The target is Rap1 GTPase-GDP dissociation stimulator 1, a regulator of small GTPases, here possibly just one domain of it. The site is a mostly helical surface with both hydrophobic and charged patches, and the binder is a nanobody.

Target sequence: MDNLSDTLKKLKITAADRTEGSLEGCLDCLLQALAQNNAETSEKIQGSGILQLFANLLTPQASCTAKVADIIAEVAKNEFMRIPCVDAGLISPLVQLLNSKDQEVLLQTGRALGNICYDSRKYQDIGDTFTTFKEL

Starting nanobody: QVQLVESGGGLVQPGGSLRLSCAASGFTLSGYIMNWYRQVPGQGLEWVTSIFIGGIIFYADSVKGRFTVSRDNPKSTVSLQMNSLKPEDTGVYYCMAFRGYSREGQHWGQGTQVTVSS

Backbone model:
Amino acid sequence: MDNLSDTLKKLKITAADRTEGSLEGCLDCLLQALAQNNAETSEKIQGSGILQLFANLLTPQASCTAKVADIIAEVAKNEFMRIPCVDAGLISPLVQLLNSKDQEVLLQTGRALGNICYDSRKYQDIGDTFTTFKEL
Amino acid sequence: QVQLVESGGGLVQPGGSLRLSCAASGFTLSGYIMNWYRQVPGQGLEWVTSIFIGGIIFYADSVKGRFTVSRDNPKSTVSLQMNSLKPEDTGVYYCMAFRGYSREGQHWGQGTQVTVSS
């Protein structure tokens, strides 16, 4: 967590240079940081300006596309990050990825869009099993 | 067990309309992102539309303005109204469900044939 700011700085450089090996390592660090402290990490991601760069990384041909979509899905679990994700222009490239033939890309894209576009977190967070939604 | 059963396919002339239905059982529909895909002859599966838990809808450019998706969570059904049909819309239409917040896999129906031909 102490190196999160360094990771975000390196990620901005790496994304601009398209150096895939360094990019993957930085994305892994973000996923770990989100798993440890989603709220703090999400806030730092927003403040860093990296969300807009993610829009450029969401291409069908990139090897890290599934991982970028996974990060976005984790960020968008935080309801305060949903508008920032929309403002960063993430919806359009994610919708295009719904036509992906890569099952992992499809899964993470669906998660990302589902979390960004979710307007009722009660059904997901109540503690009732997701599979036992009560009928009216 | 999770089941998705599509119905409403058939033969229709260009410019005509069809309404597809997807009946879900074995799970609570309201917790799932519901999708329509189609298998077009000579091509792979093509995404058609998705309707999300919160009601947000996305359409492929090729069907926008002609197709309308809806869901009825109490009745566990998803519908696809298809208007102004073209020969290019011919294919097997599949209903697919997955959860937006979990890593659970996808559930697919068996498909229903739509043929648009003069």
């Amino acid at each position: 967590m102490d190196n999160l700011s360094d990771t975000l700085k390196k990620l901005k450089i790496t994304a601009a240079d398209r150096t895939e090996g360094s990019l993957e390592g930085c994305l892994d660090c973000l996923l770990q940081a989100l798993a440890q402290n989603n709220a703090e990490t999400s806030e730092k991601i927003q403040g860093s300006g990296i969300l807009q760069l993610f829009a450029n990384l969401l291409t069908p041909q990139a090897s890290c596309t599934a991982k970028v979509a996974d990060i976005i899905a984790e960020v968008a679990k935080n309801e305060f990050m949903r508008i920032p994700c929309v403002d960063a222009g993430l919806i359009s490239p994610l919708v295009q990825l719904l036509n992906s033939k890569d099952q992992e890309v499809l899964l993470q894209t669906g998660r990302a869009l589902g979390n960004i576009c979710y307007d009722s977190r009660k059904y997901q967070d109540i503690g009732d099993t997701f599979t036992t939604f009560k009928e009216l | 067990q999770v089941q998705l059963v599509e119905s409403g396919g058939g033969l229709v002339q260009p410019g005509g309309s069809l309404r597809l239905s997807c009946a879900a059982s074995g799970f609570t529909l309201s917790g799932y992102i519901m999708n329509w895909y189609r298998q077009v002859p000579g091509q792979g599966l093509e995404w058609v539309t998705s309707i999300f838990i919160g009601g947000i809808i996305f359409y492929a450019d090729s069907v926008k303005g002609r197709f309308t998706v809806s869901r009825d969570n109490p009745k566990s059904t998803v519908s696809l109204q298809m208007n102004s049909l073209k020969p290019e819309d011919t294919g097997v239409y599949y209903c697919m469900a997955f959860r937006g917040y979990s890593r659970e896999g996808q559930h697919w129906g068996q498909g229903t044939q739509v043929t648009v031909s003069s």

Numbering runs sequentially along each chain and follows no antibody scheme. All structures and binding effects here are computed, not measured, and may be mistaken.

At the outset, the binder's framework Trp47 lies against target Val95, Leu98 and Asn99. CDR2 covers a neighboring hydrophobic patch, and CDR3 reaches the target's charged residues. Each step changes the best design so far, which I call the reference.

We begin with p.Thr28Lys in CDR1, where the threonine has no lasting target contact. The variant is predicted to engage the target about as strongly as the reference, which stays. The lysine finds no partner either, so the added charge probably goes unfelt.

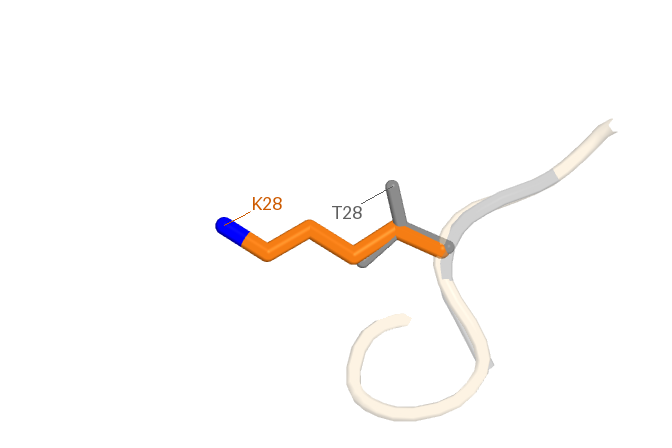
Binder p.Thr28Lys, old binder overlaid on the new pose, with old side chains gray, new ones orange and target residues blue throughout, though none is near enough to draw here. Each close-up shows one of several predicted models, with close polar atoms joined by dashes; a bond that most other predictions lack is treated as absent in the text.

Step two pairs p.Phe52Asp with p.Arg103Pro. The CDR2 phenylalanine rests on target Leu113 and Gly114, while the CDR3 arginine forms salt bridges to target Asp70 and Glu74. Predicted binding is far weaker, and the pair is dropped. The variant cannot be placed reliably, so I can only suspect that losing both a hydrophobic and a charged anchor is too much.

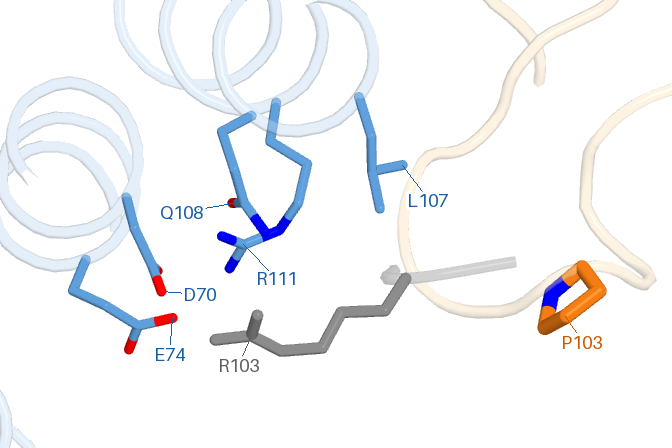
Binder p.Arg103Pro overlaid on the earlier pose, with target Asp70, Glu74 and Arg111.

Next is p.Ser102Tyr, at a CDR3 serine that grazes target Leu107 and Arg111. The computed verdict is neutral, and the serine stays. The tyrosine only brushes that arginine, and small gains elsewhere, such as binder Tyr37 meeting target Leu106, bring no evident benefit.

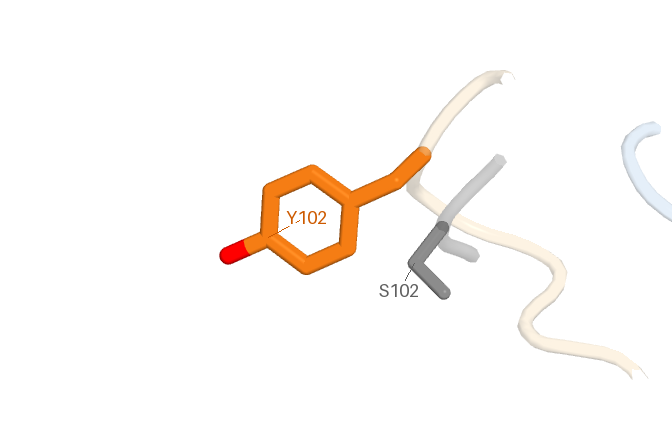
Binder p.Ser102Tyr, with no target residue close enough to draw.

Its neighbor follows with p.Tyr101Glu, replacing a ring in light contact with target Arg111 and Asn115. After this change the binder is expected to bind tighter, and it becomes the reference. The glutamate merely skims target Asn115, while binder Ile33 now meets target Gly114. An acid may suit the target's nearby basic residues, but no salt bridge appears and the contacts leave the gain largely unexplained.

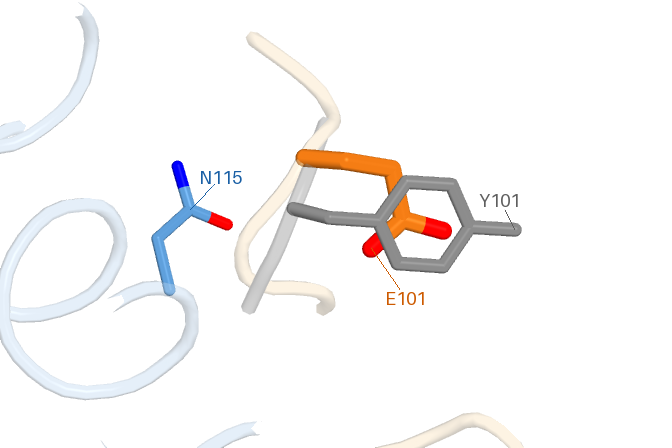
Binder p.Tyr101Glu beside target Asn115, old binder overlaid on the new pose.

Step five reworks CDR2 with p.Phe52Tyr, p.Ile53Val, p.Gly54Asp and p.Ile57His. In this reference, binder Phe52 covers target Leu113, Gly114 and Cys117, and binder Ile53 leans on target Tyr118. The glycine grazes target Tyr118 and Ser120, and position 57 has no steady partner. The variant is predicted to engage far less strongly and is discarded. The aspartate hydrogen-bonds to target Ser120, but the tyrosine loses target Cys117 and the valine loses target Tyr118. Lost hydrophobic contact plausibly outweighs the polar gain.

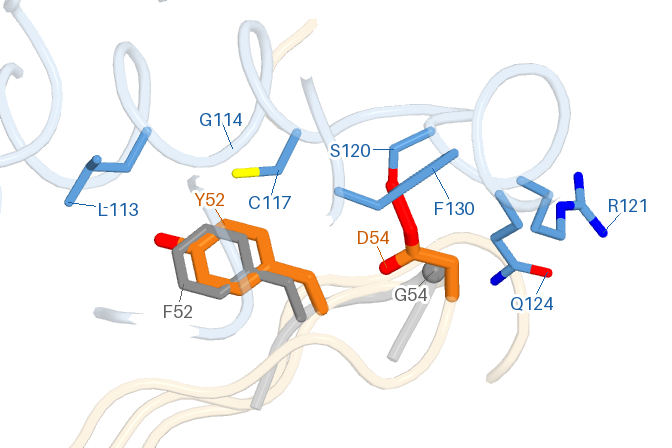
Binder p.Phe52Tyr and p.Gly54Asp, with target Leu113, Gly114, Cys117 and Ser120.

Then come p.Phe58Tyr and p.Gly100Leu. The CDR2 phenylalanine sits on target Ile91 and Val95, and the CDR3 glycine lightly meets target Gly110, Arg111, Gly114 and Asn115. Modelled binding is much looser, so neither is kept. The leucine reaches target Gly114 and Tyr118, but the tyrosine loses target Ile91. A hydroxyl may suit that greasy patch poorly, though either change could be responsible.

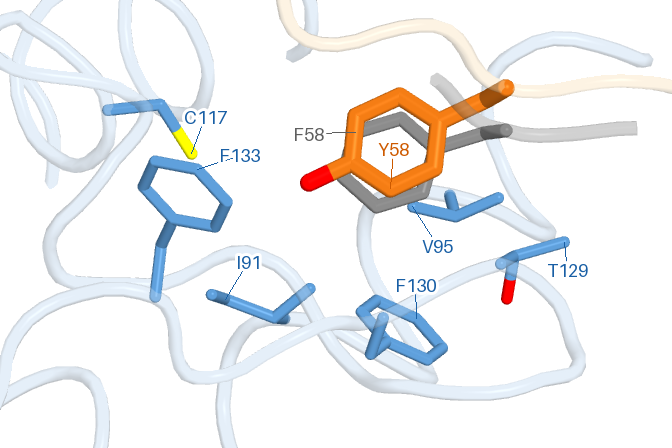
Binder p.Phe58Tyr, with target Ile91, Val95 and Cys117.

Step seven combines p.Ser50Val, p.Phe52Val, p.Phe58His and p.Glu104His. The serine grazes target Leu98, the phenylalanines cover their hydrophobic patch, and the glutamate has no steady contact. The predicted verdict is strongly unfavorable, and the reference stands. The pose shifts and binder Val50 settles on target Val95 and Leu98, but binder Val52 keeps only target Cys117, and the histidine at 58 only target Val95. The smaller side chains probably leave the patch underfilled.

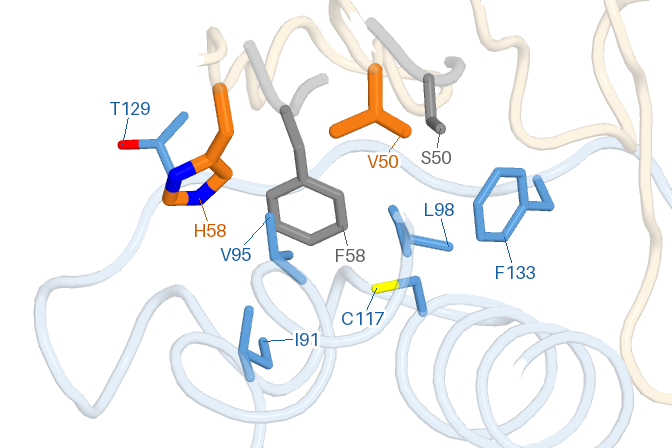
Binder p.Phe58His and p.Ser50Val, with target Ile91, Val95 and Leu98.

With p.Phe52Ile and p.Phe58Ser, only those two rings, spanning target Ile91, Val95, Leu113, Gly114 and Cys117, are replaced. The binder is expected to hold far more loosely, and both changes are dropped. The isoleucine retains only target Cys117, and the serine hydrogen-bonds to the backbone of target Leu136. The pose moves and binder Arg103 loses its salt bridge to target Glu74, suggesting that the rings help position the whole binder.

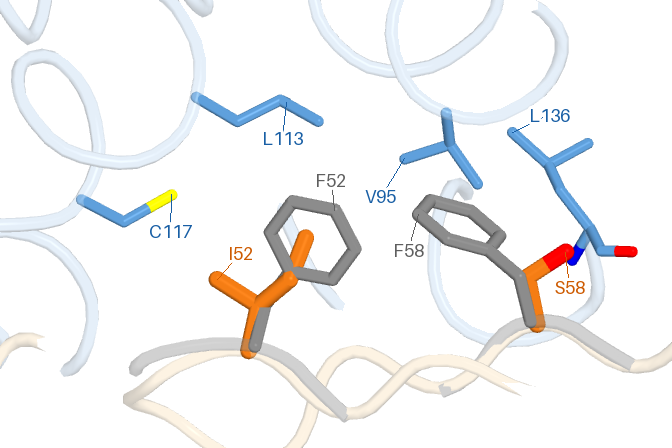
Binder p.Phe58Ser and p.Phe52Ile, old binder overlaid on the new pose, with target Val95, Leu113, Cys117 and Leu136.

Step nine, p.Ile56Val, trims a CDR2 side chain lying against target Cys117. Predicted engagement matches the reference, so the isoleucine stays. Valine keeps that contact, and despite minor losses elsewhere the missing methyl group seems dispensable.

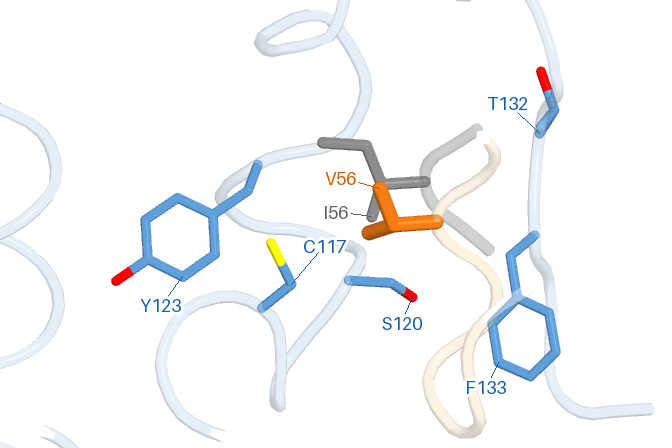
Binder p.Ile56Val, with target Cys117, Ser120 and Tyr123.

Step ten applies p.Phe52Val and p.Phe58Tyr to the rings covering target Leu113, Gly114 and Cys117, and target Ile91 and Val95, respectively. Computed binding is far weaker, and the reference is unchanged. This time the tyrosine keeps both partners, whereas the valine loses target Leu113 and Gly114. That points toward position 52, without clearing the hydroxyl at 58.

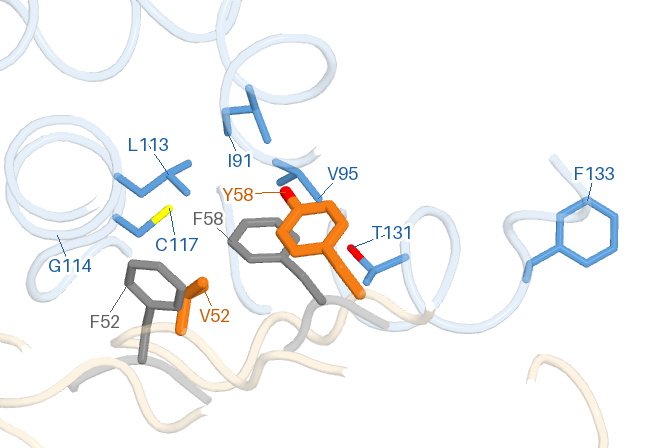
Binder p.Phe58Tyr and p.Phe52Val, with target Ile91, Val95, Leu113, Gly114 and Cys117.

Two glycines change in p.Gly55Asp and p.Gly100Ser. The first has no steady partner, and the second skims the target helix from Gly110 to Asn115. The modelled verdict is neutral, and neither is retained. The aspartate finds nothing, while the serine meets target Gly114 and hydrogen-bonds to target Asn115. Binder Ile33 loses target Gly114, perhaps offsetting that gain.

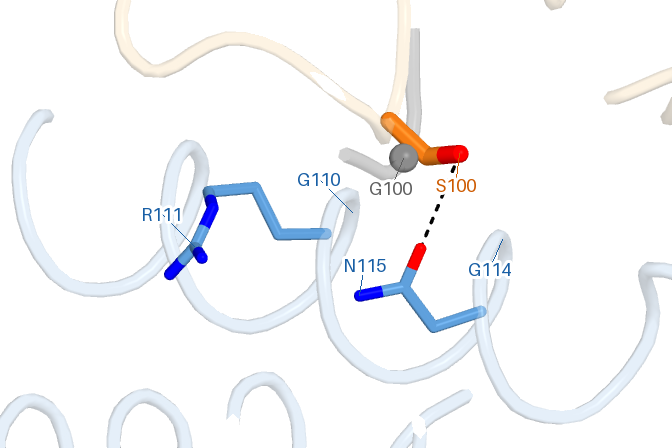
Binder p.Gly100Ser, with target Gly110, Arg111, Gly114 and Asn115.

Step twelve brings p.Gly100Arg and p.Ser102Glu, at that same glycine and at the serine grazing target Arg111. The binder is now predicted to bind tighter, and this becomes the reference. In a shifted pose, the arginine lies along target Gly114, Asn115 and Tyr118 and hydrogen-bonds to the asparagine, despite the like charge of target Arg82 nearby. The glutamate only brushes target Leu107 and Arg111. The arginine's reach and polar tip offer a plausible explanation, but the two changes are not separated.

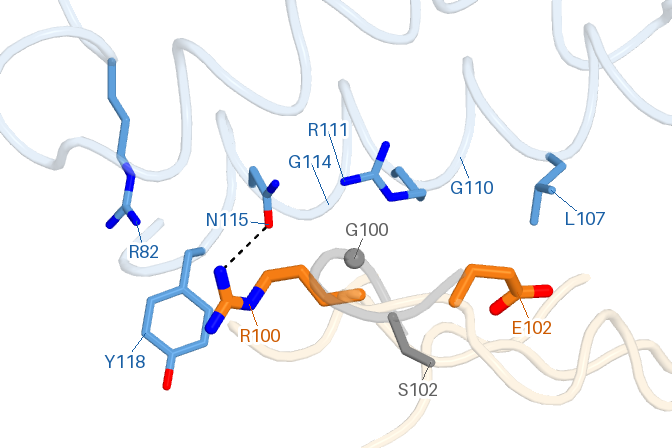
Binder p.Gly100Arg and p.Ser102Glu, with target Arg82, Arg111, Gly114, Asn115 and Tyr118.

Next are p.Gly55Leu and p.Glu101Leu. The glycine now makes a backbone hydrogen bond with target Thr131, and the glutamate grazes target Lys77 and Asn115. The variant is predicted to engage much less strongly and is set aside. The hydrogen bond disappears, binder Phe58 loses a contact with target Cys117, and the leucine at 101 makes the same glancing contacts without a charge. Either a disturbed CDR2 turn or the missing acid could account for it.

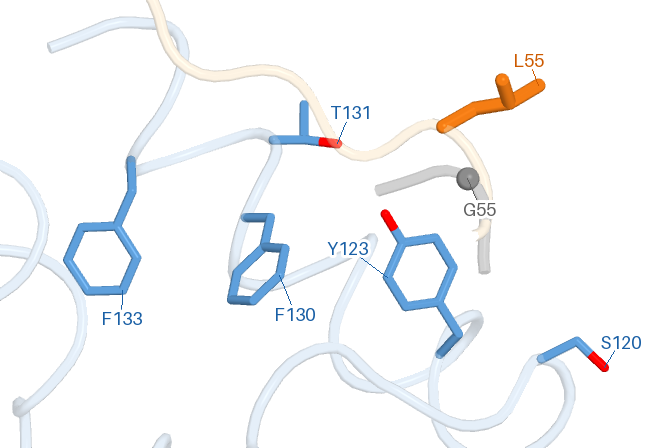
Binder p.Gly55Leu, with target Ser120, Tyr123 and Thr131.

Step fourteen combines p.Gly31Glu and p.Ile33Ser in CDR1 with p.Phe98Val and p.Glu102Ile in CDR3. The glycine has no steady contact, the isoleucine grazes target Gly114, the phenylalanine rests on target Gly110, and the glutamate skims target Leu107 and Arg111. Modelled binding is tighter, and this design takes over as the reference. Neither new CDR1 residue holds the target, but the valine meets target Gly110 and Arg111. The backbones of binder Arg100 and Ile102 hydrogen-bond to target Arg111, that of Arg100 also bonds to target Asn115, and binder Ile53 meets target Tyr118. A smaller residue at 98 may let the loop settle closer, although the credit belongs to the set.

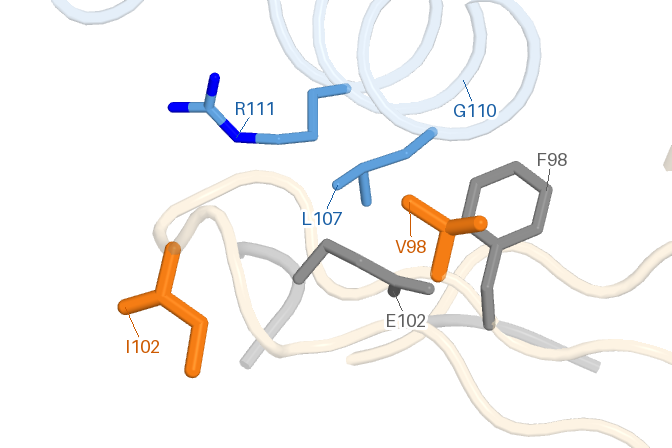
Binder p.Phe98Val and p.Glu102Ile, with target Leu107, Gly110 and Arg111.

Then p.Phe58Arg and p.Arg103Asn replace the ring on target Ile91 and Val95 and the arginine paired with target Asp70 and Glu74. The computed verdict is strongly unfavorable, and both are dropped. The new arginine reaches target Asp128 and the backbone of target Ile126 but loses target Ile91, while the asparagine hydrogen-bonds to target Gln108. These contacts apparently cannot replace the salt bridges, the hydrophobic cover and CDR3's backbone bonds to target Arg111, which also vanish.

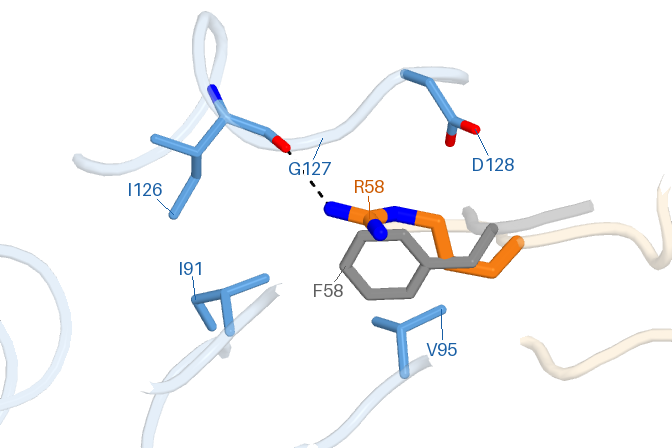
Binder p.Phe58Arg, with target Ile91, Val95, Ile126 and Asp128.

In p.Arg100Gln and p.Arg103Tyr, the CDR3 arginines change together, one bonded to target Arg111 and Asn115, the other to target Asp70 and Glu74. The binder is expected to bind far more loosely, and the reference stays. The pose shifts, the glutamine keeps only target Gly114, and the tyrosine lies on target Leu107 and Arg111. Easing repulsion from the target's arginines seems not to repay the lost polar bonds.

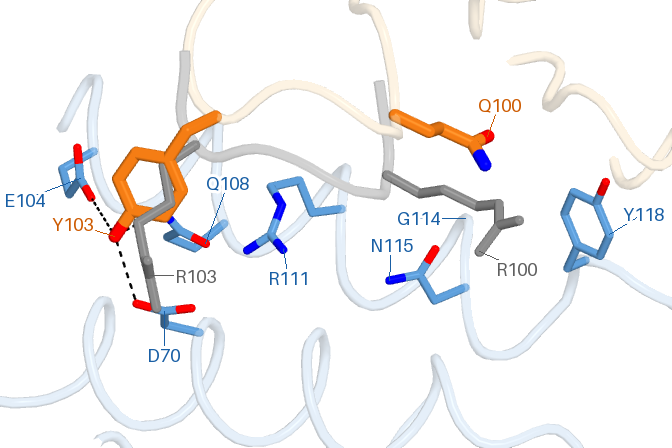
Binder p.Arg100Gln and p.Arg103Tyr, with target Asp70, Arg111, Gly114, Asn115 and Tyr118.

The best design is therefore that of step fourteen, carrying p.Gly31Glu, p.Ile33Ser, p.Phe98Val, p.Gly100Arg, p.Tyr101Glu and p.Ser102Ile. Its interface is modelled with confidence, and it is predicted to bind far better than the start.

Final nanobody: QVQLVESGGGLVQPGGSLRLSCAASGFTLSEYSMNWYRQVPGQGLEWVTSIFIGGIIFYADSVKGRFTVSRDNPKSTVSLQMNSLKPEDTGVYYCMAVRREIREGQHWGQGTQVTVSS

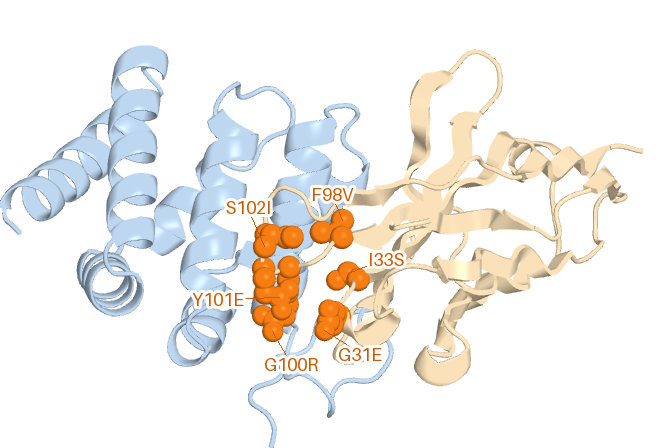
The final complex, target pale blue and binder pale orange, with side chains that differ from the start as orange spheres.

For this target, the predictions favor hydrophobic cover from CDR2 and a polar grip from CDR3. Keep binder Phe52 over target Leu113 and Gly114, binder Phe58 over target Ile91 and Val95, and binder Arg103 against target Asp70 and Glu74. Every variant replacing one of them fares far worse, though none does so in isolation. Aliphatic side chains at binder 53 and 56 extend the cover to target Tyr118 and Cys117, while the untested framework residues Tyr37, Trp47 and Trp108 support the interface.

In CDR3, the predictions favor glutamate over tyrosine at 101, the only gain traced to a single change. They also favor, in combination, a long hydrogen-bonding arginine at 100, a compact valine at 98 and an isoleucine at 102, with the loop's backbone bonded to target Arg111 and Asn115. They argue against shrinking the CDR2 rings or making them polar, against giving up the salt bridges for scattered new contacts, and against expecting much from charges that never reach the target.